User: What is the target, and where does the binder sit on it?

Reply: The target is a LytTR family two component transcriptional regulator. The binder, a 112-residue nanobody, is modelled against a site near the target's N-terminus, made of a beta strand and the helices and loops around it.

User: Here are the sequences.

Target: MIRIGIVEDDQAAIERLLSHLDRFQRDHGERFHIGAFRDGADVISDYRPDWDVLLLDVQMPRVDGMTAARRIREVDSEVIIVFITSSPHYAVSGYEVDALSYLLKPVAYASFEQEMSRILLRLQRRPRRELLFTATDGAHHRIAVDDIRYVESVRHRVDLYTLDETFSIATTLKAMDAELAEQGFLRCHSGLLVNLRHVTGIDGNDCRIRGGGRLPISRPRKREFYAALAEYVGSRGISA

Starting nanobody: EVQLVESGGGLVQAGGSLRLSCVASGINYITYIRAWYRQPPGNERDWVATIDISSTKYADSVKGRFTVSRDNAKNTLYLQMNSLEPEDTATYYCWDDFREIWGQGTLVTVSS

A model of the two together, with the target as the first chain:
């Protein structure tokens, strides 16, 4: 799920952006995690690269948006920055911080929609899709699909191996394969579904996976797996 | 660190009402998607309600009786629980979807 931060000291401007985001979610079938900072100093205080997009007001009293963007870029080169401004004068400085664009206040929905559509297209090269599930312990989870390393069939459940932890889900590997379809997952074995994003190498009949370990590639799947991995790496190289 | 602190639990008679609060601290921004869960004694956690920008969603078991709301100025999530029944007895947890963190929980006991 895409994580959008608003940085804006004016409550009415925040509410306008929230209204636009809410409309965009409905019109485009999207869901966002949304947060708002009321002060430029707050966004840079203990900044972590938790955001996919920052909608950043330029003119703020204590720490202006340009100063905040420079500080963010010291530790986060990936976050998409869109400036919100009353004056086009600041648009030239946005180049210095690798800002995607700017929007003039008051932000019209048509302009907002156009920029959000560009953002979504750009983020397709860095998919942030989430898997929603109930684990076997009854807890509900949202896991970024990109954080899933692989899925293993274990008797009457699947184990979902992520970058941080493992979850067990009372489902089949076939159902999981269908749910993760077209998201860079491929069966390497009858009991294993691997995220090609996390394949770090091939070693004979095994693939190496990020975070350690080797997953066997069954003989009937070997040709298709190598072809899919080569296509995946090629498309990533073109996108870079 | 980011912490969620639930309060407002207690013992209440069937048919009574309680209002739970969840205060988020250690974050310097407002989040617009949060949820309530509950764990009955000896059972798994169940989803209760979710609030986002413009909508609320409820588990079928609580629709019409429970209302989720928030106060953004205080970074506080509320759960108004009306017409409480013994089966509502549980520890109630606040959940922050964005950071995937739980509160410590507040116990609600509904006596017949």
């Amino acid at each position: 799920m895409i994580r959008i931060g608003i940085v804006e000291d004016d409550q009415a401007a925040i509410e306008r952006l929230l209204s636009h985001l809410d409309r965009f979610q409905r019109d485009h079938g999207e869901r966002f995690h949304i947060g708002a900072f009321r002060d430029g100093a707050d966004v840079i205080s203990d900044y972590r690269p938790d955001w996919d997009v920052l909608l950043l007001d330029v003119q703020m009293p204590r720490v202006d948006g340009m100063t905040a963007a420079r500080r963010i870029r010291e530790v986060d080169s990936e976050v998409i920055i869109v400036f919100i401004t009353s004056s086009p004068h600041y648009a030239v400085s946005g180049y210095e911080v690798d800002a995607l664009s700017y929007l003039l206040k008051p932000v019209a929905y048509a302009s907002f929609e156009q920029e959000m559509s560009r953002i979504l297209l750009r983020l397709q090269r860095r998919p942030r899709r989430e898997l929603l599930f109930t684990a076997t312990d009854g807890a509900h989870h949202r896991i970024a699909v990109d954080d899933i390393r692989y899925v293993e069939s274990v008797r009457h459940r699947v184990d979902l191996y992520t970058l941080d932890e493992t979850f067990s889900i009372a489902t089949t590997l076939k159902a999981m394969d269908a749910e993760l379809a077209e998201q860079g997952f491929l069966r390497c074995h009858s009991g294993l579904l691997v995220n090609l994003r996390h394949v770090t190498g091939i070693d004979g009949n095994d693939c190496r996976i990020r975070g350690g370990g080797r997953l066997p590639i069954s003989r009937p799947r070997k040709r298709e797996f190598y072809a899919a991995l080569a296509e995946y790496v090629g498309s990533r190289g073109i996108s870079a | 660190e980011v912490q969620l602190v639930e309060s407002g639990g207690g013992l209440v008679q069937a048919g009574g009402s309680l209002r739970l609060s969840c205060v988020a601290s250690g974050i310097n921004y407002i989040t617009y998607i949060r949820a309530w869960y509950r764990q009955p004694p000896g059972n798994e956690r169940d989803w209760v309600a979710t609030i986002d920008i413009s909508s609320t969603k409820y588990a079928d078991s609580v629709k019409g009786r429970f209302t989720v709301s928030r106060d953004n100025a205080k970074n506080t999530l509320y759960l108004q629980m009306n017409s409480l029944e013994p089966e509502d007895t549980a520890t109630y947890y606040c959940w922050d979807d964005f950071r995937e963190i739980w509160g410590q929980g507040t116990l609600v006991t509904v006596s017949s």

What holds them together?

Reply: All structures and effects here come from computational prediction of the interface, and none has been confirmed by experiment. Numbering is sequential along each chain and follows no antibody scheme.

The binder's CDR1 runs along the target strand, with Ile30 and Tyr32 making backbone hydrogen bonds to target Ala36 and Ile34, while binder Tyr29 rests on target Phe37 and Trp51. In CDR2, Ile53 lies against target Leu18, Asp22 and Ile34. In CDR3, Phe98 meets target Arg3, His33 and Trp51. Each mutation is made in the parent, the best binder so far.

User: What does p.Glu100Tyr do?

Reply: Computed binding is about unchanged, so the parent stays. Glu100 in CDR3 has no stable partner. Tyrosine reaches target Leu229, Ala230 and Val233, and the nanobody shifts, gaining other contacts near the target's C-terminus but losing some with target Ile34. These gains and losses may cancel.

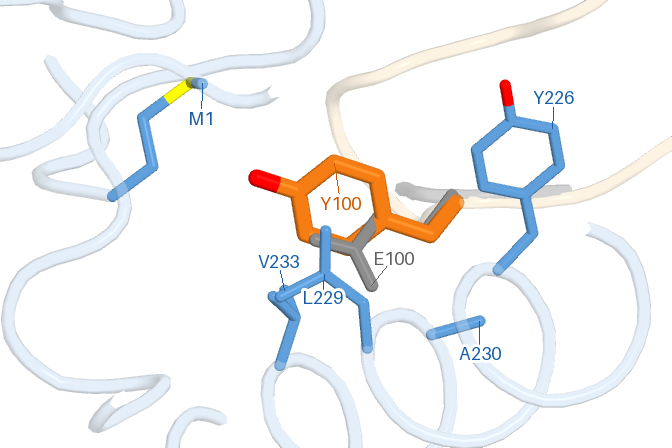
The p.Glu100Tyr site near target Tyr226, Leu229, Ala230 and Val233, with the old binder laid onto the new pose, the old side chain gray, the new one orange and target residues blue. Only one of the repeated predictions is pictured each time, with dashes for its possible hydrogen bonds; the text counts only contacts that most of the models share.

User: And p.Tyr32Trp?

Reply: It is predicted to be severely damaging. Binder Tyr32 fits against target Leu18, Ile34, Gly35 and Ala36, whereas the tryptophan design cannot be placed reliably. The surface over a glycine can cradle an aromatic ring, but the larger indole probably does not fit this one.

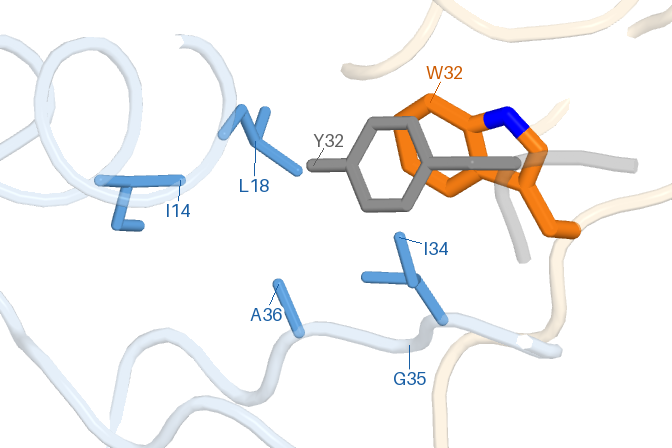
The p.Tyr32Trp variant laid onto the parent's pose, beside target Ile14, Leu18 and Ile34 to Ala36.

User: How does p.Ile30Leu fare?

Reply: Computed binding goes down. Ile30 pairs its backbone with target Ala36, and with leucine no dependable binding mode emerges. Isoleucine branches at its beta carbon, which favors an extended backbone, so leucine may support the pairing less well.

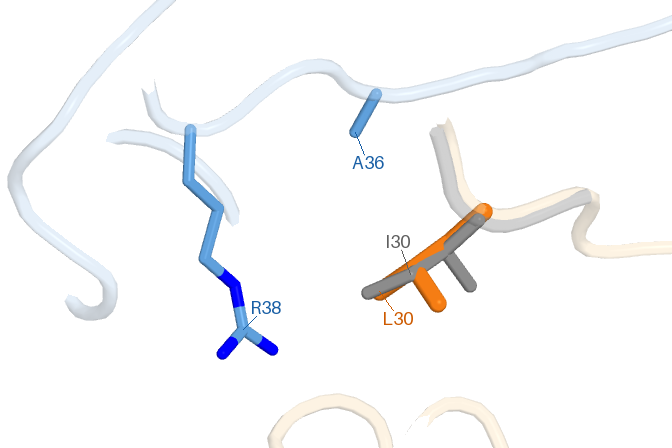
The p.Ile30Leu site with target Ala36 and Arg38.

User: What about p.Arg99Tyr?

Reply: This is expected to reduce affinity. Arg99 in CDR3 forms a salt bridge with target Asp50, though it also lies near the like-charged target Arg48. Tyrosine finds no lasting contact, and binder Tyr32 loses its backbone bond. The bridge seems to be worth more than any relief from repulsion.

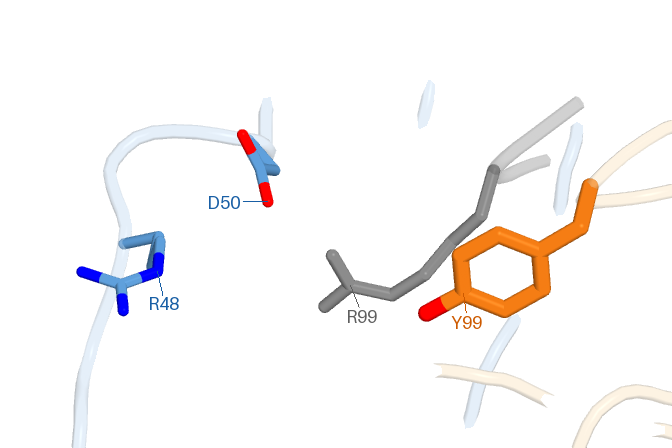
The p.Arg99Tyr site with target Arg48 and Asp50.

User: What happens with p.Asp52Glu?

Reply: Computed binding goes up, and this design becomes the parent. Both acids form a salt bridge from CDR2 to target Arg31, and the backbone bond between binder Tyr32 and target Ile34 drops out. Glutamate's extra reach may ease the bridge's geometry, but the contacts alone do not explain the gain.

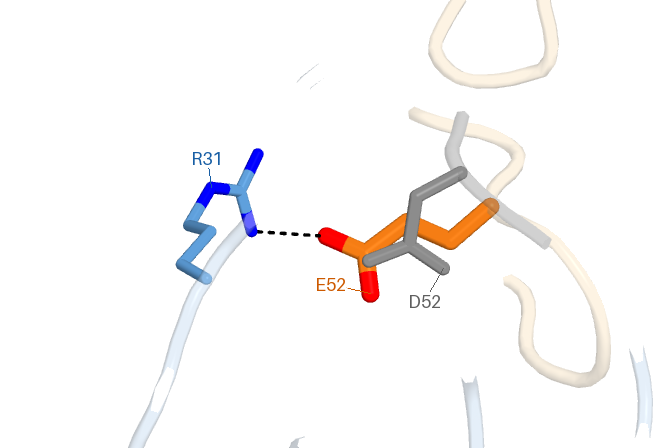
The p.Asp52Glu site with target Arg31.

User: And p.Tyr32Ala?

Reply: A large loss of affinity is expected. Alanine removes the ring that covers target Leu18 and Ile34 to Ala36, and the complex no longer takes a convincing shape. Together with the tryptophan result, this suggests a patch suited to a ring of tyrosine's size.

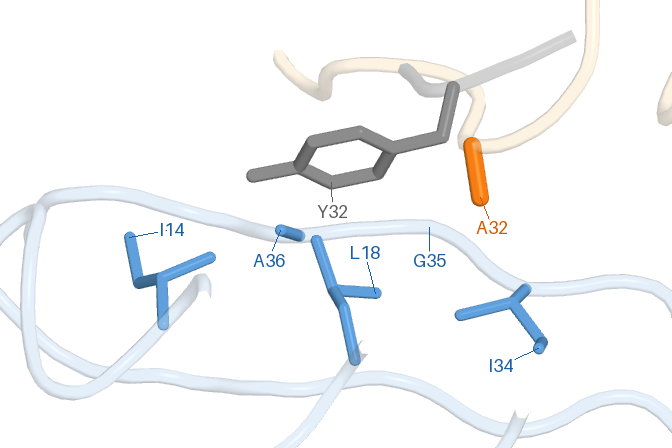
The p.Tyr32Ala site with target Ile14, Leu18 and Ile34 to Ala36.

User: What does p.Asp97Gly do?

Reply: It is predicted to be advantageous and joins Glu52 in the parent. Asp97 in CDR3 hydrogen-bonds to target His33, which glycine only grazes, and binder Asn28 slips off target Phe37. Lost contacts do not account for a benefit. Perhaps glycine lets the loop relax, or avoids the cost of partly burying a charge.

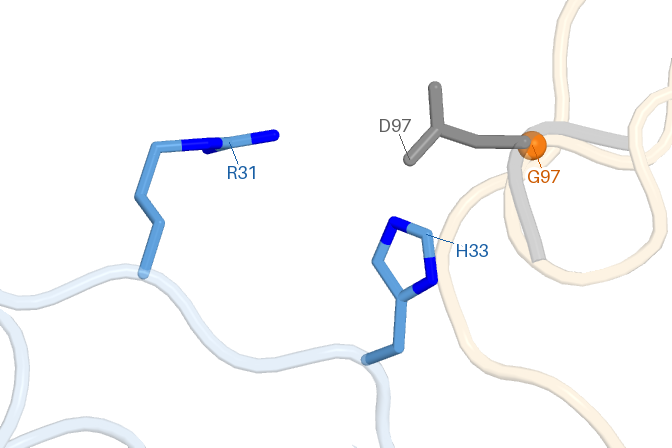
The p.Asp97Gly site with target Arg31 and His33.

User: How about p.Glu100Asn?

Reply: Computed binding falls, so Glu100 stays. Where glutamate has no settled contact, asparagine hydrogen-bonds to the backbone of target Leu163 and leans on that residue and Asp164. Binder Asn28 also regains target Phe37. These added contacts leave the decline unexplained.

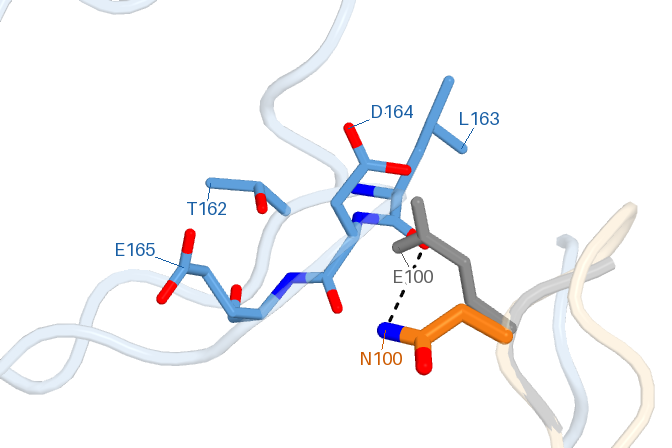
The p.Glu100Asn site near target Thr162 to Glu165, with the old binder laid onto the new pose.

User: What is the effect of p.Phe98Leu?

Reply: It is expected to reduce affinity. In the parent, Phe98 nestles among target Arg3, His33, Ile34 and Trp51. Leucine keeps all but Ile34, and binder Tyr32, Ile33 and Ile53 gain contacts with the strand. A flat aromatic face probably suits the surrounding arginine, histidine and tryptophan better than a branched aliphatic group.

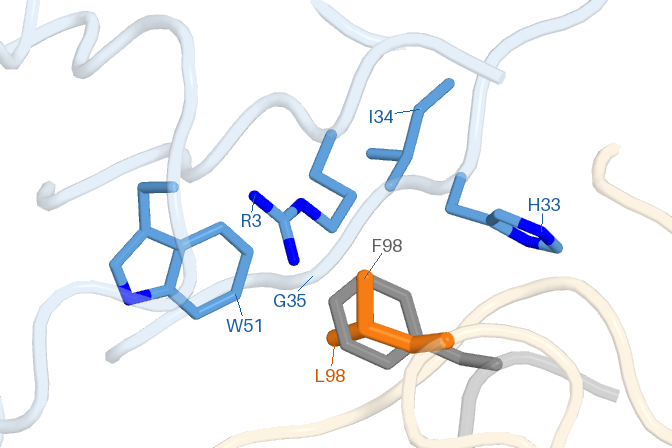
The p.Phe98Leu site with target Arg3, His33, Ile34 and Trp51.

User: And p.Phe98Tyr?

Reply: Computed binding drops steeply. Tyrosine adds only a hydroxyl to the ring, yet the design has no trustworthy placement. The pocket by target Arg3 and Trp51 may have neither room nor a hydrogen-bond partner for that polar tip.

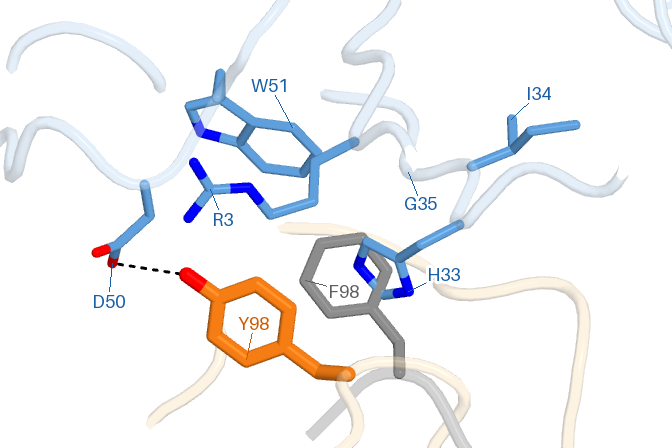
The p.Phe98Tyr site with target Arg3, His33, Ile34, Asp50 and Trp51.

User: What comes of p.Asn28Leu?

Reply: The mutation is predicted to be highly damaging. Asn28 in CDR1 hydrogen-bonds to the backbone of target Asp42, and with leucine the binding mode becomes uncertain. Leucine is similar in size but has no amide, which suggests that polarity matters here.

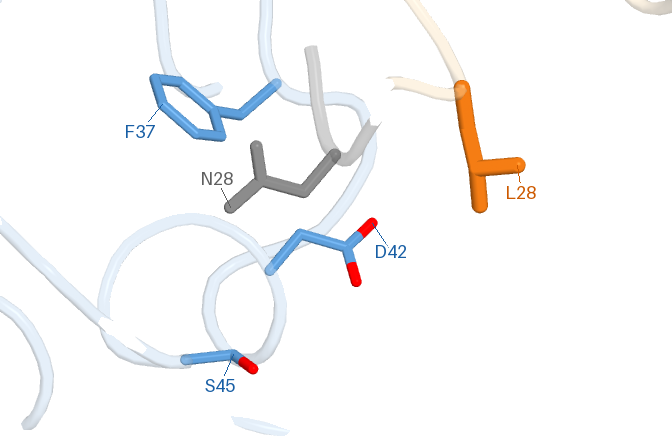
The p.Asn28Leu variant laid onto the parent's pose, beside target Phe37, Asp42 and Ser45.

User: How does p.Ile30Val compare?

Reply: It is predicted to be tolerated, with no clear gain, so the parent keeps Ile30. Valine preserves the backbone bond to target Ala36. It shares isoleucine's beta branching, which leucine lacks, supporting the idea that this position serves to keep the backbone extended.

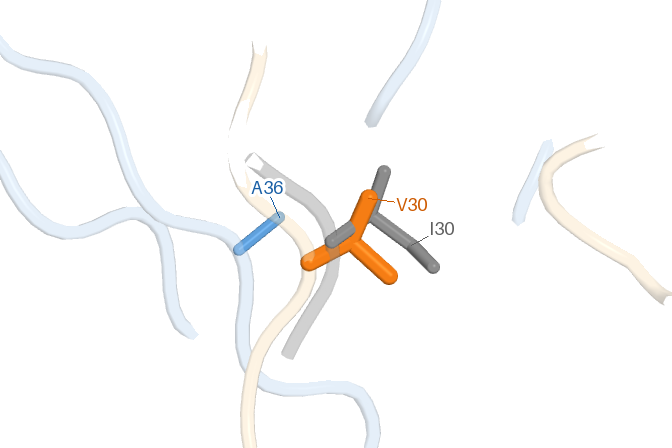
The p.Ile30Val site with target Ala36, the old binder laid onto the new pose.

User: What about p.Ser54Arg?

Reply: Computed binding goes down sharply. Ser54 in CDR2 hydrogen-bonds to target Asp22. Arginine instead lies across target Ser19 and Asp22 and forms a salt bridge with Glu15. Binder Tyr32 and Ile53 gain contacts with target Ile34, while binder Phe98 loses its own. The new bridge apparently cannot replace the short hydrogen bond.

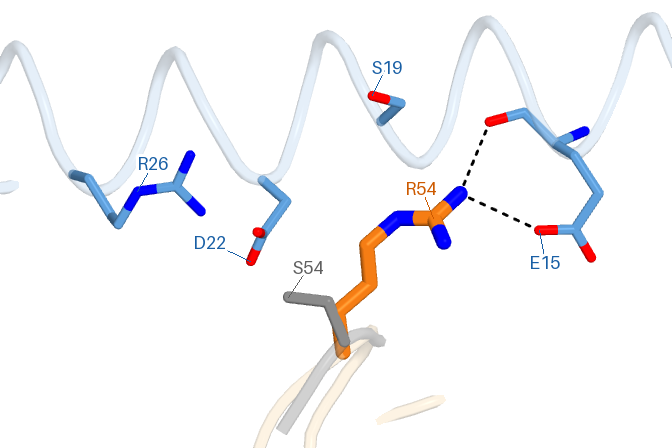
The p.Ser54Arg site with target Glu15, Ser19, Asp22 and Arg26.

User: And p.Ser54Gly?

Reply: It is expected to reduce affinity greatly. Glycine has no hydroxyl to offer target Asp22, and the nanobody finds no well-defined position. Since both a larger and a smaller residue fare badly, serine's hydrogen bond is the likely common factor.

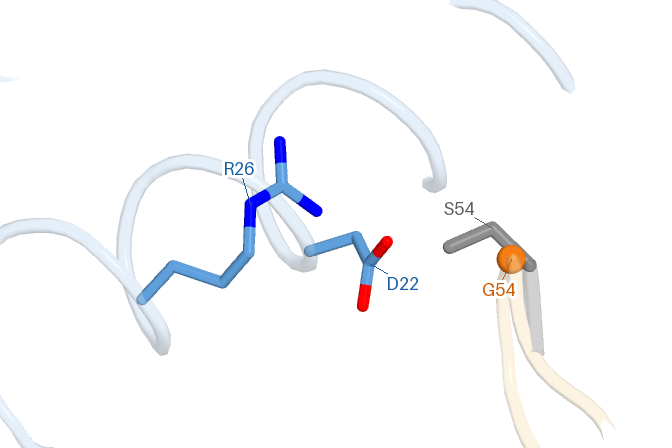
The p.Ser54Gly variant laid onto the parent's pose, beside target Asp22 and Arg26.

User: What does p.Ile33Tyr do?

Reply: It is expected to enhance affinity and is carried forward. Binder Ile33 in CDR1 only brushes target Arg31, Phe32 and His33, and tyrosine is just as light on Arg31 and His33. Elsewhere, binder Asn28 returns to target Phe37, and binder Tyr32 recovers its backbone bond with target Ile34. The benefit may be indirect, through a better-seated CDR1.

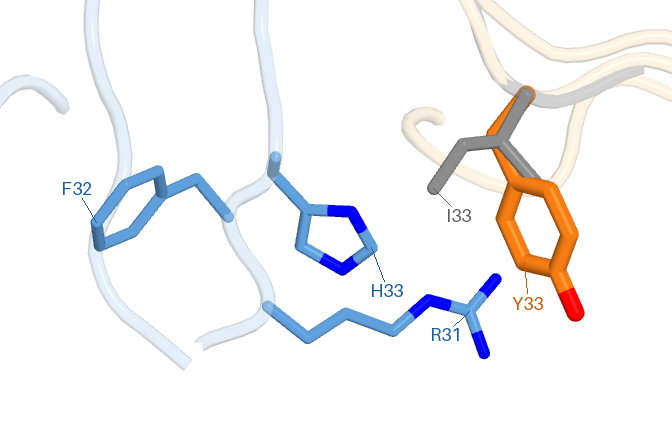
The p.Ile33Tyr site with target Arg31, Phe32 and His33.

User: Which design is best overall?

Reply: The one carrying p.Ile33Tyr + p.Asp52Glu + p.Asp97Gly. Its computed binding is far above that of the starting nanobody, and its interface is predicted with confidence.

Final nanobody: EVQLVESGGGLVQAGGSLRLSCVASGINYITYYRAWYRQPPGNERDWVATIEISSTKYADSVKGRFTVSRDNAKNTLYLQMNSLEPEDTATYYCWDGFREIWGQGTLVTVSS

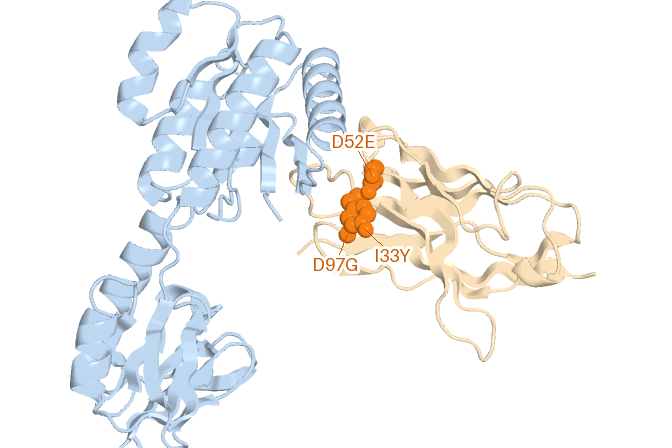
The whole final complex, with the target pale blue, the binder pale orange and the side chains that differ from the start as orange spheres.

User: So what does this target want from a binder?

Reply: The predictions favor a CDR1 that pairs with the target strand, with asparagine at binder position 28, a beta-branched residue at 30 and tyrosine at 32. In CDR2 they favor glutamate at 52 facing target Arg31 and serine at 54 facing target Asp22. In CDR3 they prefer phenylalanine at 98, among target Arg3, His33 and Trp51. Binder Tyr29 and Ile53 add packing, though neither is varied here. Tyrosine at 33 and glycine at 97 are favored despite making little direct contact.

The predictions argue against resizing binder Tyr32, placing leucine at 30, removing or hydroxylating the Phe98 ring, and giving up the polar bonds of Asn28, Ser54 or Arg99. New contacts from position 100 to regions outside the main site bring no computed gain.